# Mutating a minibinder against a polyisoprenoid-binding protein

The starting design is a 66-residue minibinder that rests two helices against a polyisoprenoid-binding protein from Pseudomonadota. All structures and changes in binding described here come from computation, not experiment.

Target sequence: MKLRTIALATLAFALPALAAQLKTDATKSSVSAVFKQMNVPVEGKFKRFNAQIDYNSAKPETSKASMEIEVASFDLGDADFNKEAQKKDWFNGPQFPKATFVSSALKPAAGGKLDVSGKLTIKGKTADVAFPLTVKQEGTTQVFEGALPIKRLAFSIGEGEWKDTSMVADEVVIKFRVVATQ

Starting design: SLNQRKFVKMIFKDKKLSEALGPNRKKAVFELLDEAKEHYKEHGSATDEEMAAFQADFDAIAASPD

Here is the predicted structure of the unmutated complex.
């Protein structure tokens, strides 16, 4: 009589917290774009973004990840460049306020990494992308890191005379670090 | 370096400003910016005096008739 009641109550408390998605820490997380202006490396930081990660360490292929980035938060450390980045030739932030990534697959890869694929949307244009993702456990936190090279002209970033890749290189590397807890 | 980044920023800001110019002044600015890019390739940067000279040449083009 009493043993059956205790066993049911114990089992119910064991599972509910582990089914929830990871809780991200925006203050310890970062998203940036690295590119070259006349071969000078420049890093712009996206100060406002939201990452959502449903991570299953036992079955990583069942995991899901997404990110929304407010393009208006892009900071190049220069007020004039920040303003220019939002204009029609660049992000066109008033019309396309968010860049998004939504994962399609996560697959275990060599060296304890994950091969991630998904859809990246910037300025209303969607492309299939893939990149390696490093996952590290640090105490009660998990750290997700990666770098995604893209071609800015595929998303119409820098139109007209700004298509000149000797001024702004076509390759842009999106760097990210997402710190989260279970 | 600081001067390297300043020089690249100057080139970009002047190129952006040239979009408001008519075709003759815009062409003259592009030739000036080609000289600035070549200076960068050869020297890797520019001094404050050299940057001021490039900016003075830009200002003279922008003030000229198209």

The binder's first helix makes most of the contacts, laying Phe12 on a largely hydrophobic target patch that includes Met38, Phe81 and Trp162. Nearby binder lysines pair with the target's Asp78, Asp80 and Glu84, while the second helix reaches target Met38, Val40, Glu161 and Met167. Each round mutates the binder and compares it with the incumbent, the best design so far.

## Round 1

Ile11Val, Phe12Met, Lys26Leu and Tyr40Ile are introduced together. Ile11 and Tyr40 touch target Met38, Phe12 covers the hydrophobic patch, and Lys26 pairs with target Glu161.

The variant ranks far lower, and no reliable binding mode emerges. Losing two aromatic rings and a charge pair at once may be too much, but no single mutation can be blamed.

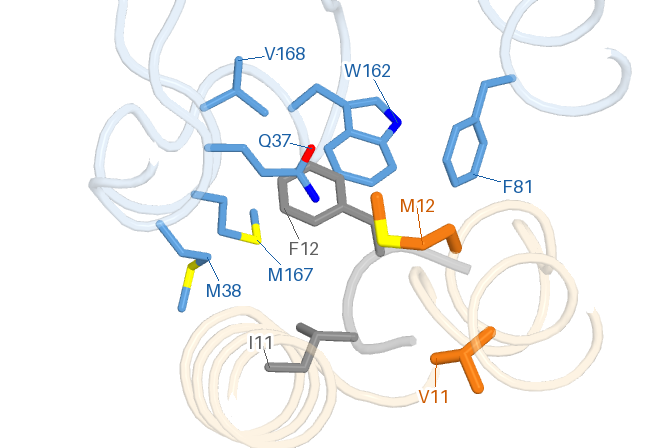
Phe12Met and Ile11Val near target Met38, Phe81 and Trp162, with old side chains gray, new ones orange and target residues blue. Dashes in these pictures mark polar contacts in a single prediction; the description keeps to bonds found in a majority of the models.

## Round 2

Lys9Phe replaces a lysine that lies against target Phe81 and forms a salt bridge with target Asp78.

This is predicted to diminish binding, and the pose becomes uncertain. A ring could suit Phe81, but it cannot complement the aspartate, so the lost charge is the likely cause.

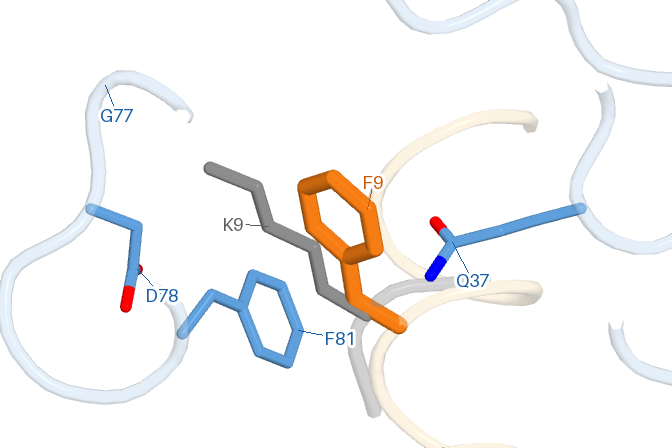
Lys9Phe beside target Asp78 and Phe81.

## Round 3

Ile11Met alters the contact with target Met38, while Phe12Val shrinks the side chain on the hydrophobic patch.

The pair underperforms in silico. The model cannot place the binder with confidence, leaving no contacts to explain the result.

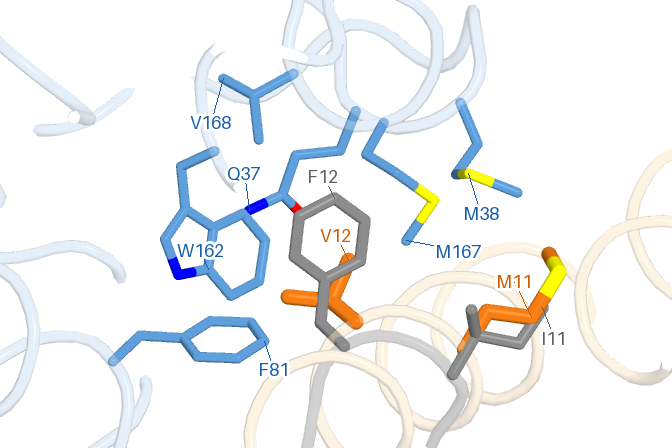
Phe12Val and Ile11Met near target Met38, Phe81 and Trp162.

## Round 4

This round combines Gln4Phe, Phe12Arg, Lys15His and Lys26Tyr. Gln4 grazes target Val40, Phe12 and Lys15 both touch target Trp162 and Met167, and Lys26 pairs with target Glu161.

The design ranks far lower, again without a dependable pose. Placing arginine's charge on a hydrophobic surface is a plausible cost, though it is not tested alone.

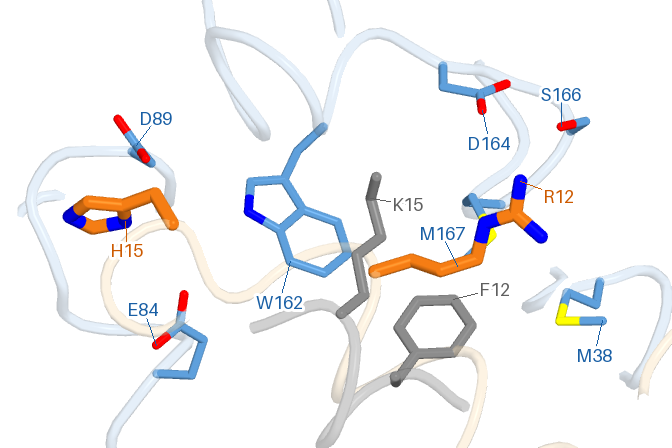
Phe12Arg and Lys15His, overlaid on the earlier design's pose, near target Met38, Trp162 and Met167.

## Round 5

Phe30Tyr adds a hydroxyl to the ring that rests on target Glu161.

The ranking is essentially unchanged, so the starting design remains the incumbent. Tyr30 keeps the contact and adds a hydrogen bond to Glu161, which may merely replace one that water would supply.

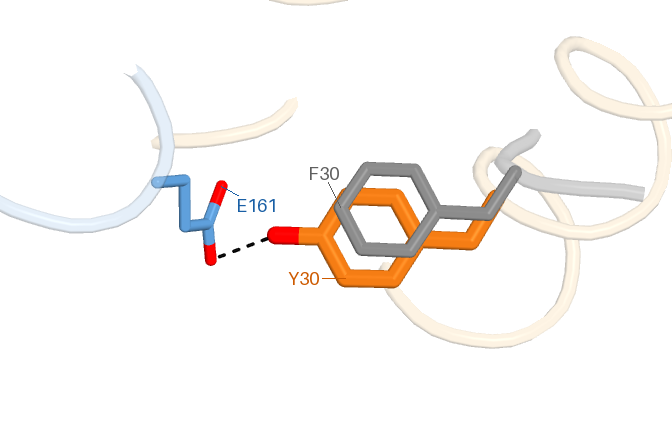
Phe30Tyr beside target Glu161.

## Round 6

Phe12Val is tested alone, removing the ring that spans target Gln37, Met38, Phe81, Trp162, Met167 and Val168.

The variant ranks about level with the incumbent and is not retained. Val12 reaches only Phe81 and Trp162, while binder Lys15 gains contact with target Glu161. A small hydrophobic side chain apparently suffices here.

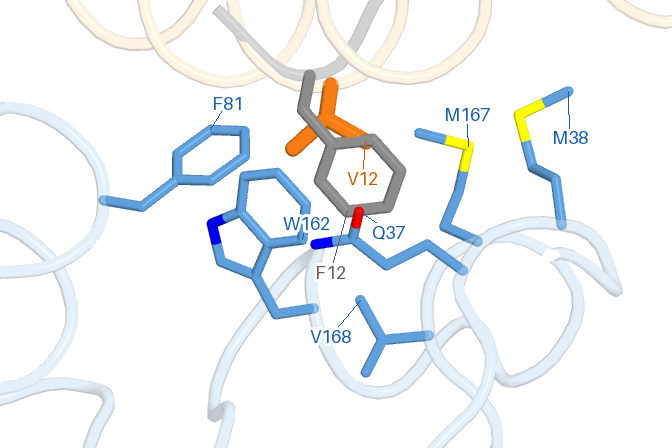
Phe12Val among target Gln37, Met38, Phe81, Trp162, Met167 and Val168.

## Round 7

Phe12Val and Phe30Tyr, at the hydrophobic patch and target Glu161 respectively, are joined by Lys16Ile and Leu17Phe. Lys16 pairs with target Glu84 but sits near the like-charged target Lys87, and Leu17 has no consistent partner.

The combination outperforms the starting design in silico by a wide margin and becomes the incumbent. Ile16 lies against target Phe81, Glu84 and Trp162, Phe17 reaches target Asp80, and Val12 touches target Gln37 as well as both aromatics.

Because Phe12Val and Phe30Tyr are each neutral alone, the gain probably involves position 16, position 17 or cooperation among the mutations. Isoleucine may extend the hydrophobic contact while relieving repulsion from Lys87.

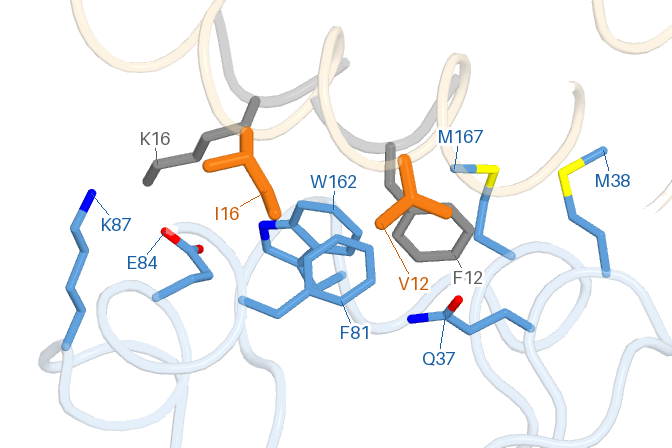
Phe12Val and Lys16Ile near target Phe81, Glu84, Lys87 and Trp162.

## Round 8

Arg5His changes a residue touching target Val40. Lys15Glu reverses the charge of one that lies on target Trp162 and now forms a salt bridge with target Glu161.

Together they are predicted to diminish binding. His5 still meets Val40 and Glu15 still meets Trp162, but Glu15 brings a negative charge close to Glu161. That repulsion is the likelier cause, although the mutations are not separated.

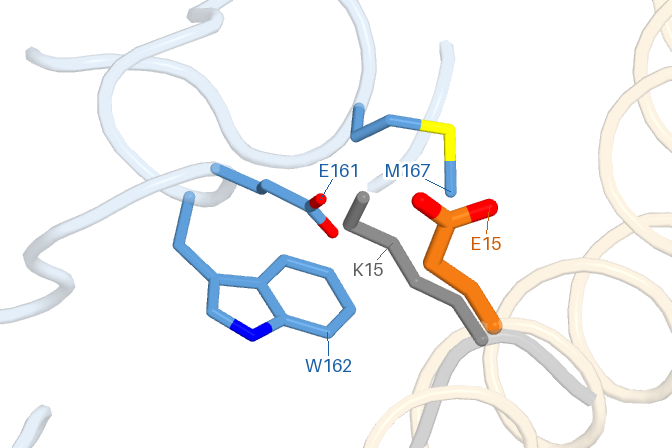
Lys15Glu beside target Glu161, Trp162 and Met167.

## Round 9

Lys13Asp replaces a lysine that bridges target Asp78 and Asp80 and leans on target Phe81.

The mutant ranks lower. Asp13 faces both aspartates with a like charge, and binder Lys9 also loses contact with Phe81. This acidic stretch appears to favor a long, positive partner.

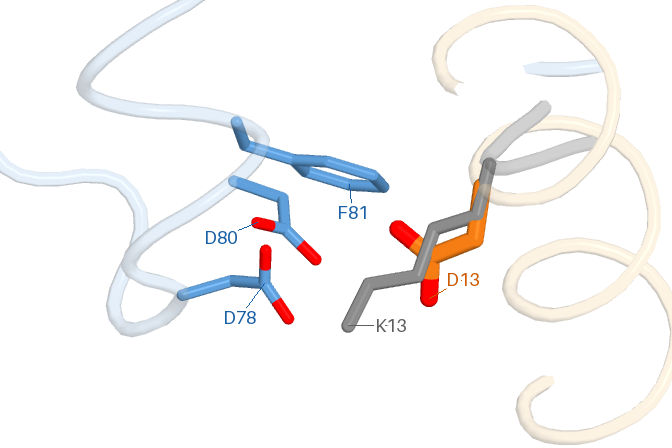
Lys13Asp facing target Asp78, Asp80 and Phe81.

## Round 10

Glu19Asn and Tyr30His come next. Glu19 only brushes target Trp162, whereas Tyr30 rests on target Glu161 and hydrogen bonds to it.

Predicted binding hardly moves, and the incumbent stays. Asn19 is just as peripheral, and His30 keeps the hydrogen bond without the packing, suggesting some latitude at both positions.

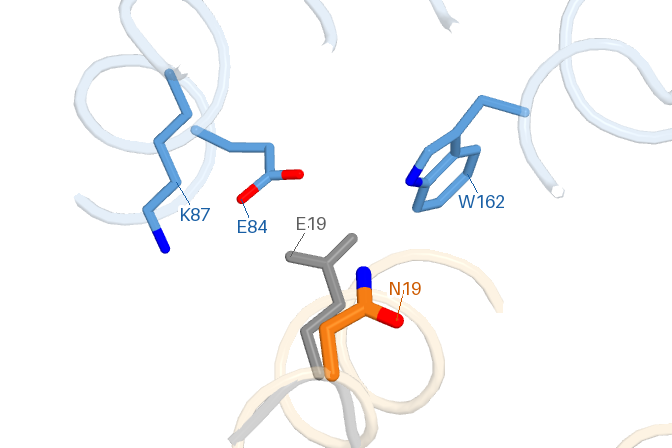
Glu19Asn near target Glu84, Lys87 and Trp162.

## Round 11

Val8Ile, Lys13Val, Tyr30His and Lys37Met are combined. Val8 touches target Gln37, Met38 and Val40, Lys13 bridges target Asp78 and Asp80, and Tyr30 bonds to target Glu161. Binder Lys37 pairs with target Asp164 and touches target Met167.

The variant underperforms badly in silico. Ile8 keeps the same partners and His30 the hydrogen bond, but Val13 touches only target Phe81. Met37 lies on target Met38, Ser166 and Met167 with no charge pair. The lost salt bridges are the probable cost, consistent with round 9.

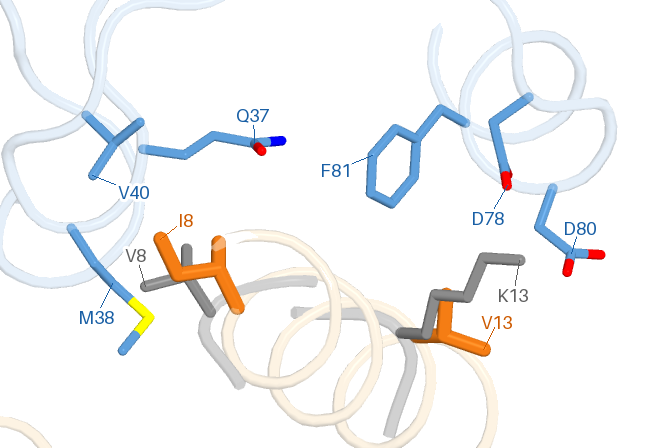
Val8Ile and Lys13Val near target Gln37, Met38, Val40, Asp78, Asp80 and Phe81.

## Round 12

Tyr40Gln replaces a binder ring that packs against target Met38 and hydrogen bonds to its backbone.

The change is predicted to diminish binding. Gln40 still touches Met38 but loses the hydrogen bond, perhaps because it lacks tyrosine's reach and rigidity.

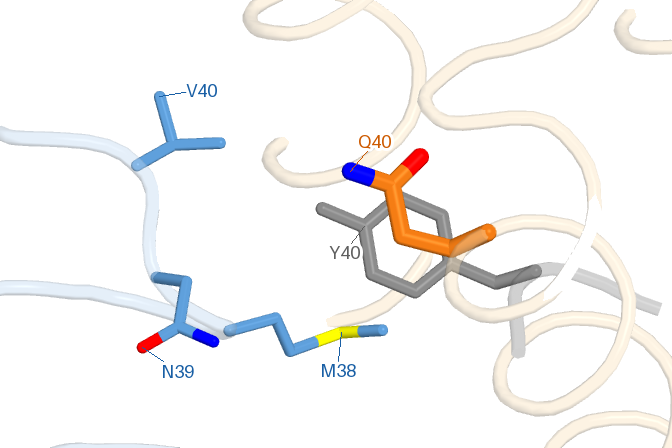
Tyr40Gln beside target Met38, Asn39 and Val40.

## Round 13

Ile16Phe enlarges the residue against target Phe81, Glu84 and Trp162, and Phe17His changes the ring on target Asp80.

The pair ranks alongside the incumbent and is not kept. Phe16 retains isoleucine's partners and adds Asp80, which His17 scarcely reaches. Either both mutations are tolerated or their effects cancel.

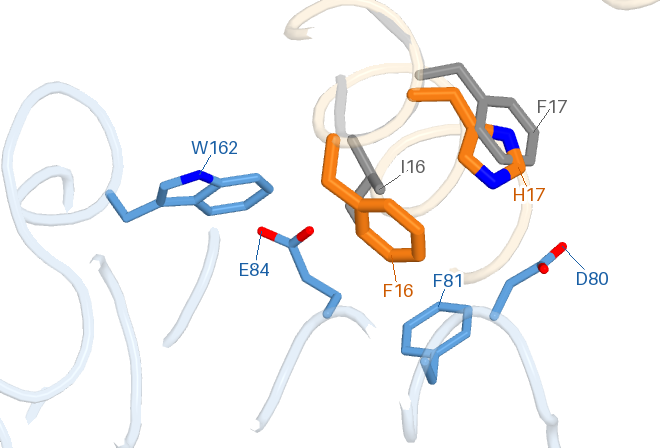
Ile16Phe and Phe17His near target Asp80, Phe81, Glu84 and Trp162.

## Round 14

Ile11Met is tested alone, at a position now touching target Met38 and Met167.

It is predicted to boost binding and is carried forward. Met11 contacts only Met38, while binder Lys15 gains a hydrogen bond to the backbone of target Glu161. The flexible methionine may let the helix settle more favorably. The same Met11 and Val12 pairing ranks lower in round 3, so its value seems to depend on the other mutations from round 7.

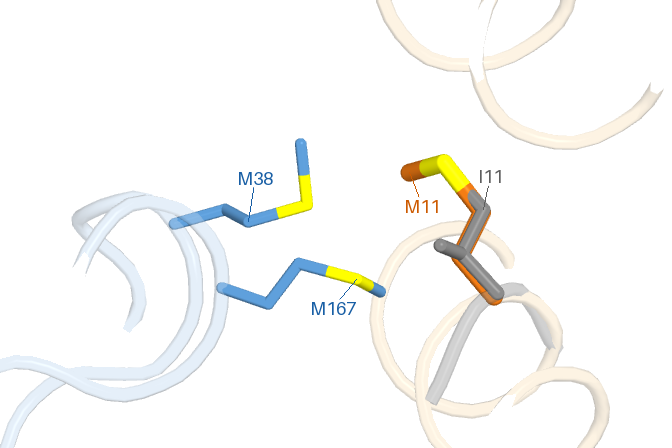
Ile11Met beside target Met38 and Met167.

## Round 15

Asp14Met changes a residue with no regular target contact. Tyr30Phe restores the original ring against target Glu161, where the incumbent's tyrosine packs without a hydrogen bond.

This variant ranks higher and becomes the incumbent. Met14 also has no steady partner, Phe30 stays on Glu161, and binder Glu19 gains a salt bridge with target Lys87. Contacts at the mutated positions do not explain the gain. Removing a negative charge near an acidic target surface, or stabilizing the helix, might contribute.

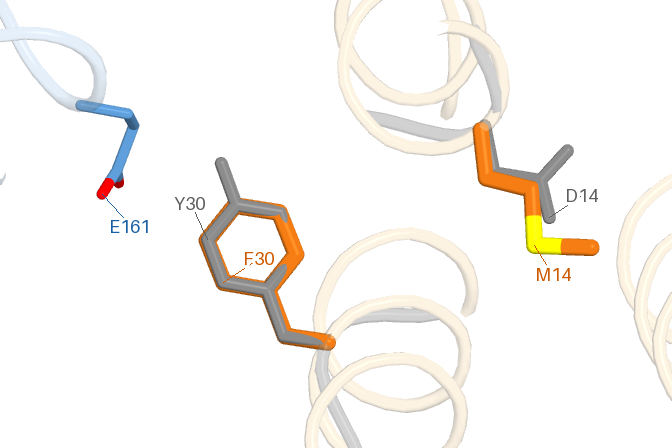
Tyr30Phe and Asp14Met, with target Glu161.

## Round 16

Arg5Leu, Lys9Arg, Lys15His and Ile16Lys all fall on the first helix. Arg5 touches target Val40, Lys9 pairs with target Asp78, Lys15 bonds to the backbone of target Glu161, and Ile16 lies on target Phe81 and Trp162.

The design ranks far lower and has no trustworthy pose. Shortening residue 15 and returning a charge to position 16 are both plausible causes, but neither is isolated.

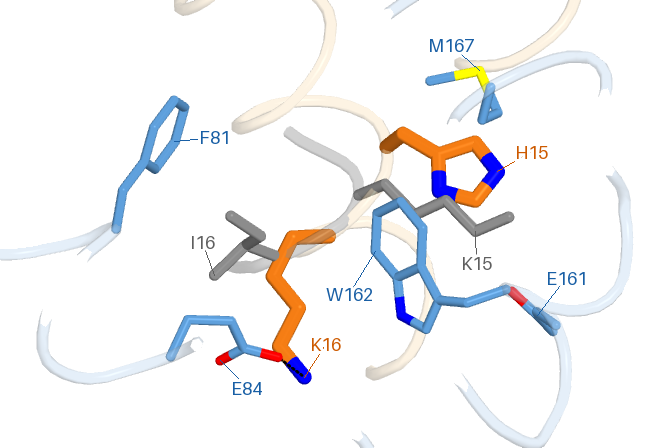
Lys15His and Ile16Lys near target Phe81, Glu84, Glu161, Trp162 and Met167.

## Round 17

Phe17Tyr adds a hydroxyl to the ring on target Asp80.

The two designs perform alike in silico, and Phe17 stays. Tyr17 keeps the packing and hydrogen bonds to Asp80. As in round 5, the new bond may only offset the carboxylate's lost contact with water.

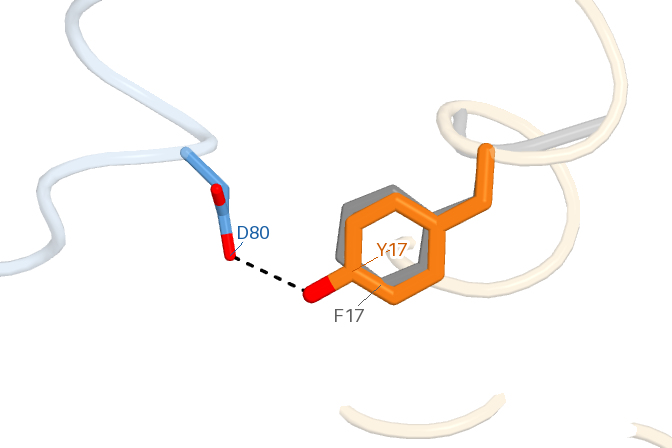
Phe17Tyr beside target Asp80.

## Round 18

Arg5Lys, Met11Val, Lys13Gly and Glu19Met are applied together. Arg5 touches target Val40, Met11 touches target Met38, and Lys13 bridges target Asp78 and Asp80. Glu19, though close to target Glu84, pairs with target Lys87 and hydrogen bonds to target Trp162.

The set is predicted to diminish binding sharply. Lys5 only skims Val40, Val11 meets target Met38 and Met167, and Met19 trades its polar bonds for packing on target Glu161 and Trp162. Gly13 loses both salt bridges and may destabilize the helix, making it a leading suspect.

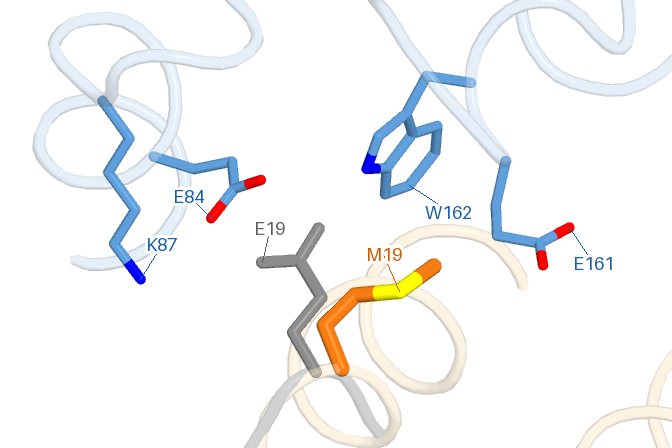
Glu19Met among target Glu84, Lys87, Glu161 and Trp162.

## The final design and what the target favors

The best design is the incumbent from round 15, which carries Ile11Met, Phe12Val, Asp14Met, Lys16Ile and Leu17Phe. It ranks far higher than the start and has a confidently modelled interface.

Final design: SLNQRKFVKMMVKMKIFSEALGPNRKKAVFELLDEAKEHYKEHGSATDEEMAAFQADFDAIAASPD

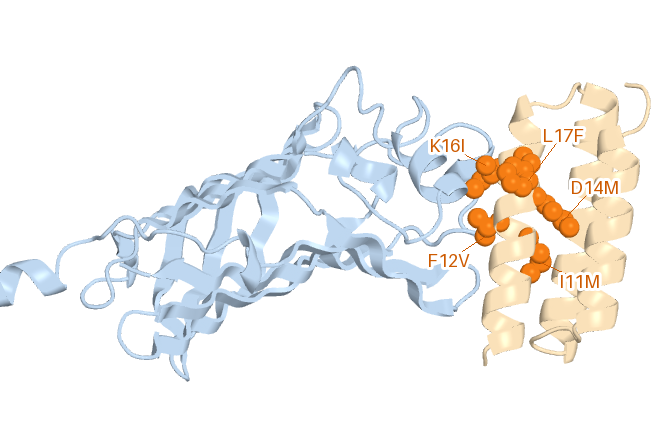
The final complex, with the target pale blue, the binder pale orange and side chains that differ from the start shown as orange spheres.

The predictions favor a hydrophobic helix face against target Met38, Phe81 and Trp162, supplied by binder Val8, Met11, Val12 and Ile16. Position 12 need not be large, and methionine at 11 helps only in a suitable background. Around this core they favor lysines at binder positions 9 and 13 for target Asp78 and Asp80, and at 15 for target Glu161 and Trp162. Binder Tyr40 is preferred over glutamine at target Met38, probably for its backbone hydrogen bond.

Phenylalanine suffices at binder positions 17 and 30, where extra hydrogen bonds to target carboxylates bring no predicted gain. The predictions argue against removing the positive charge at 9 or 13, placing acidic residues at 13 or 15, and, less certainly, putting a charge at 12 or 16 on the hydrophobic patch.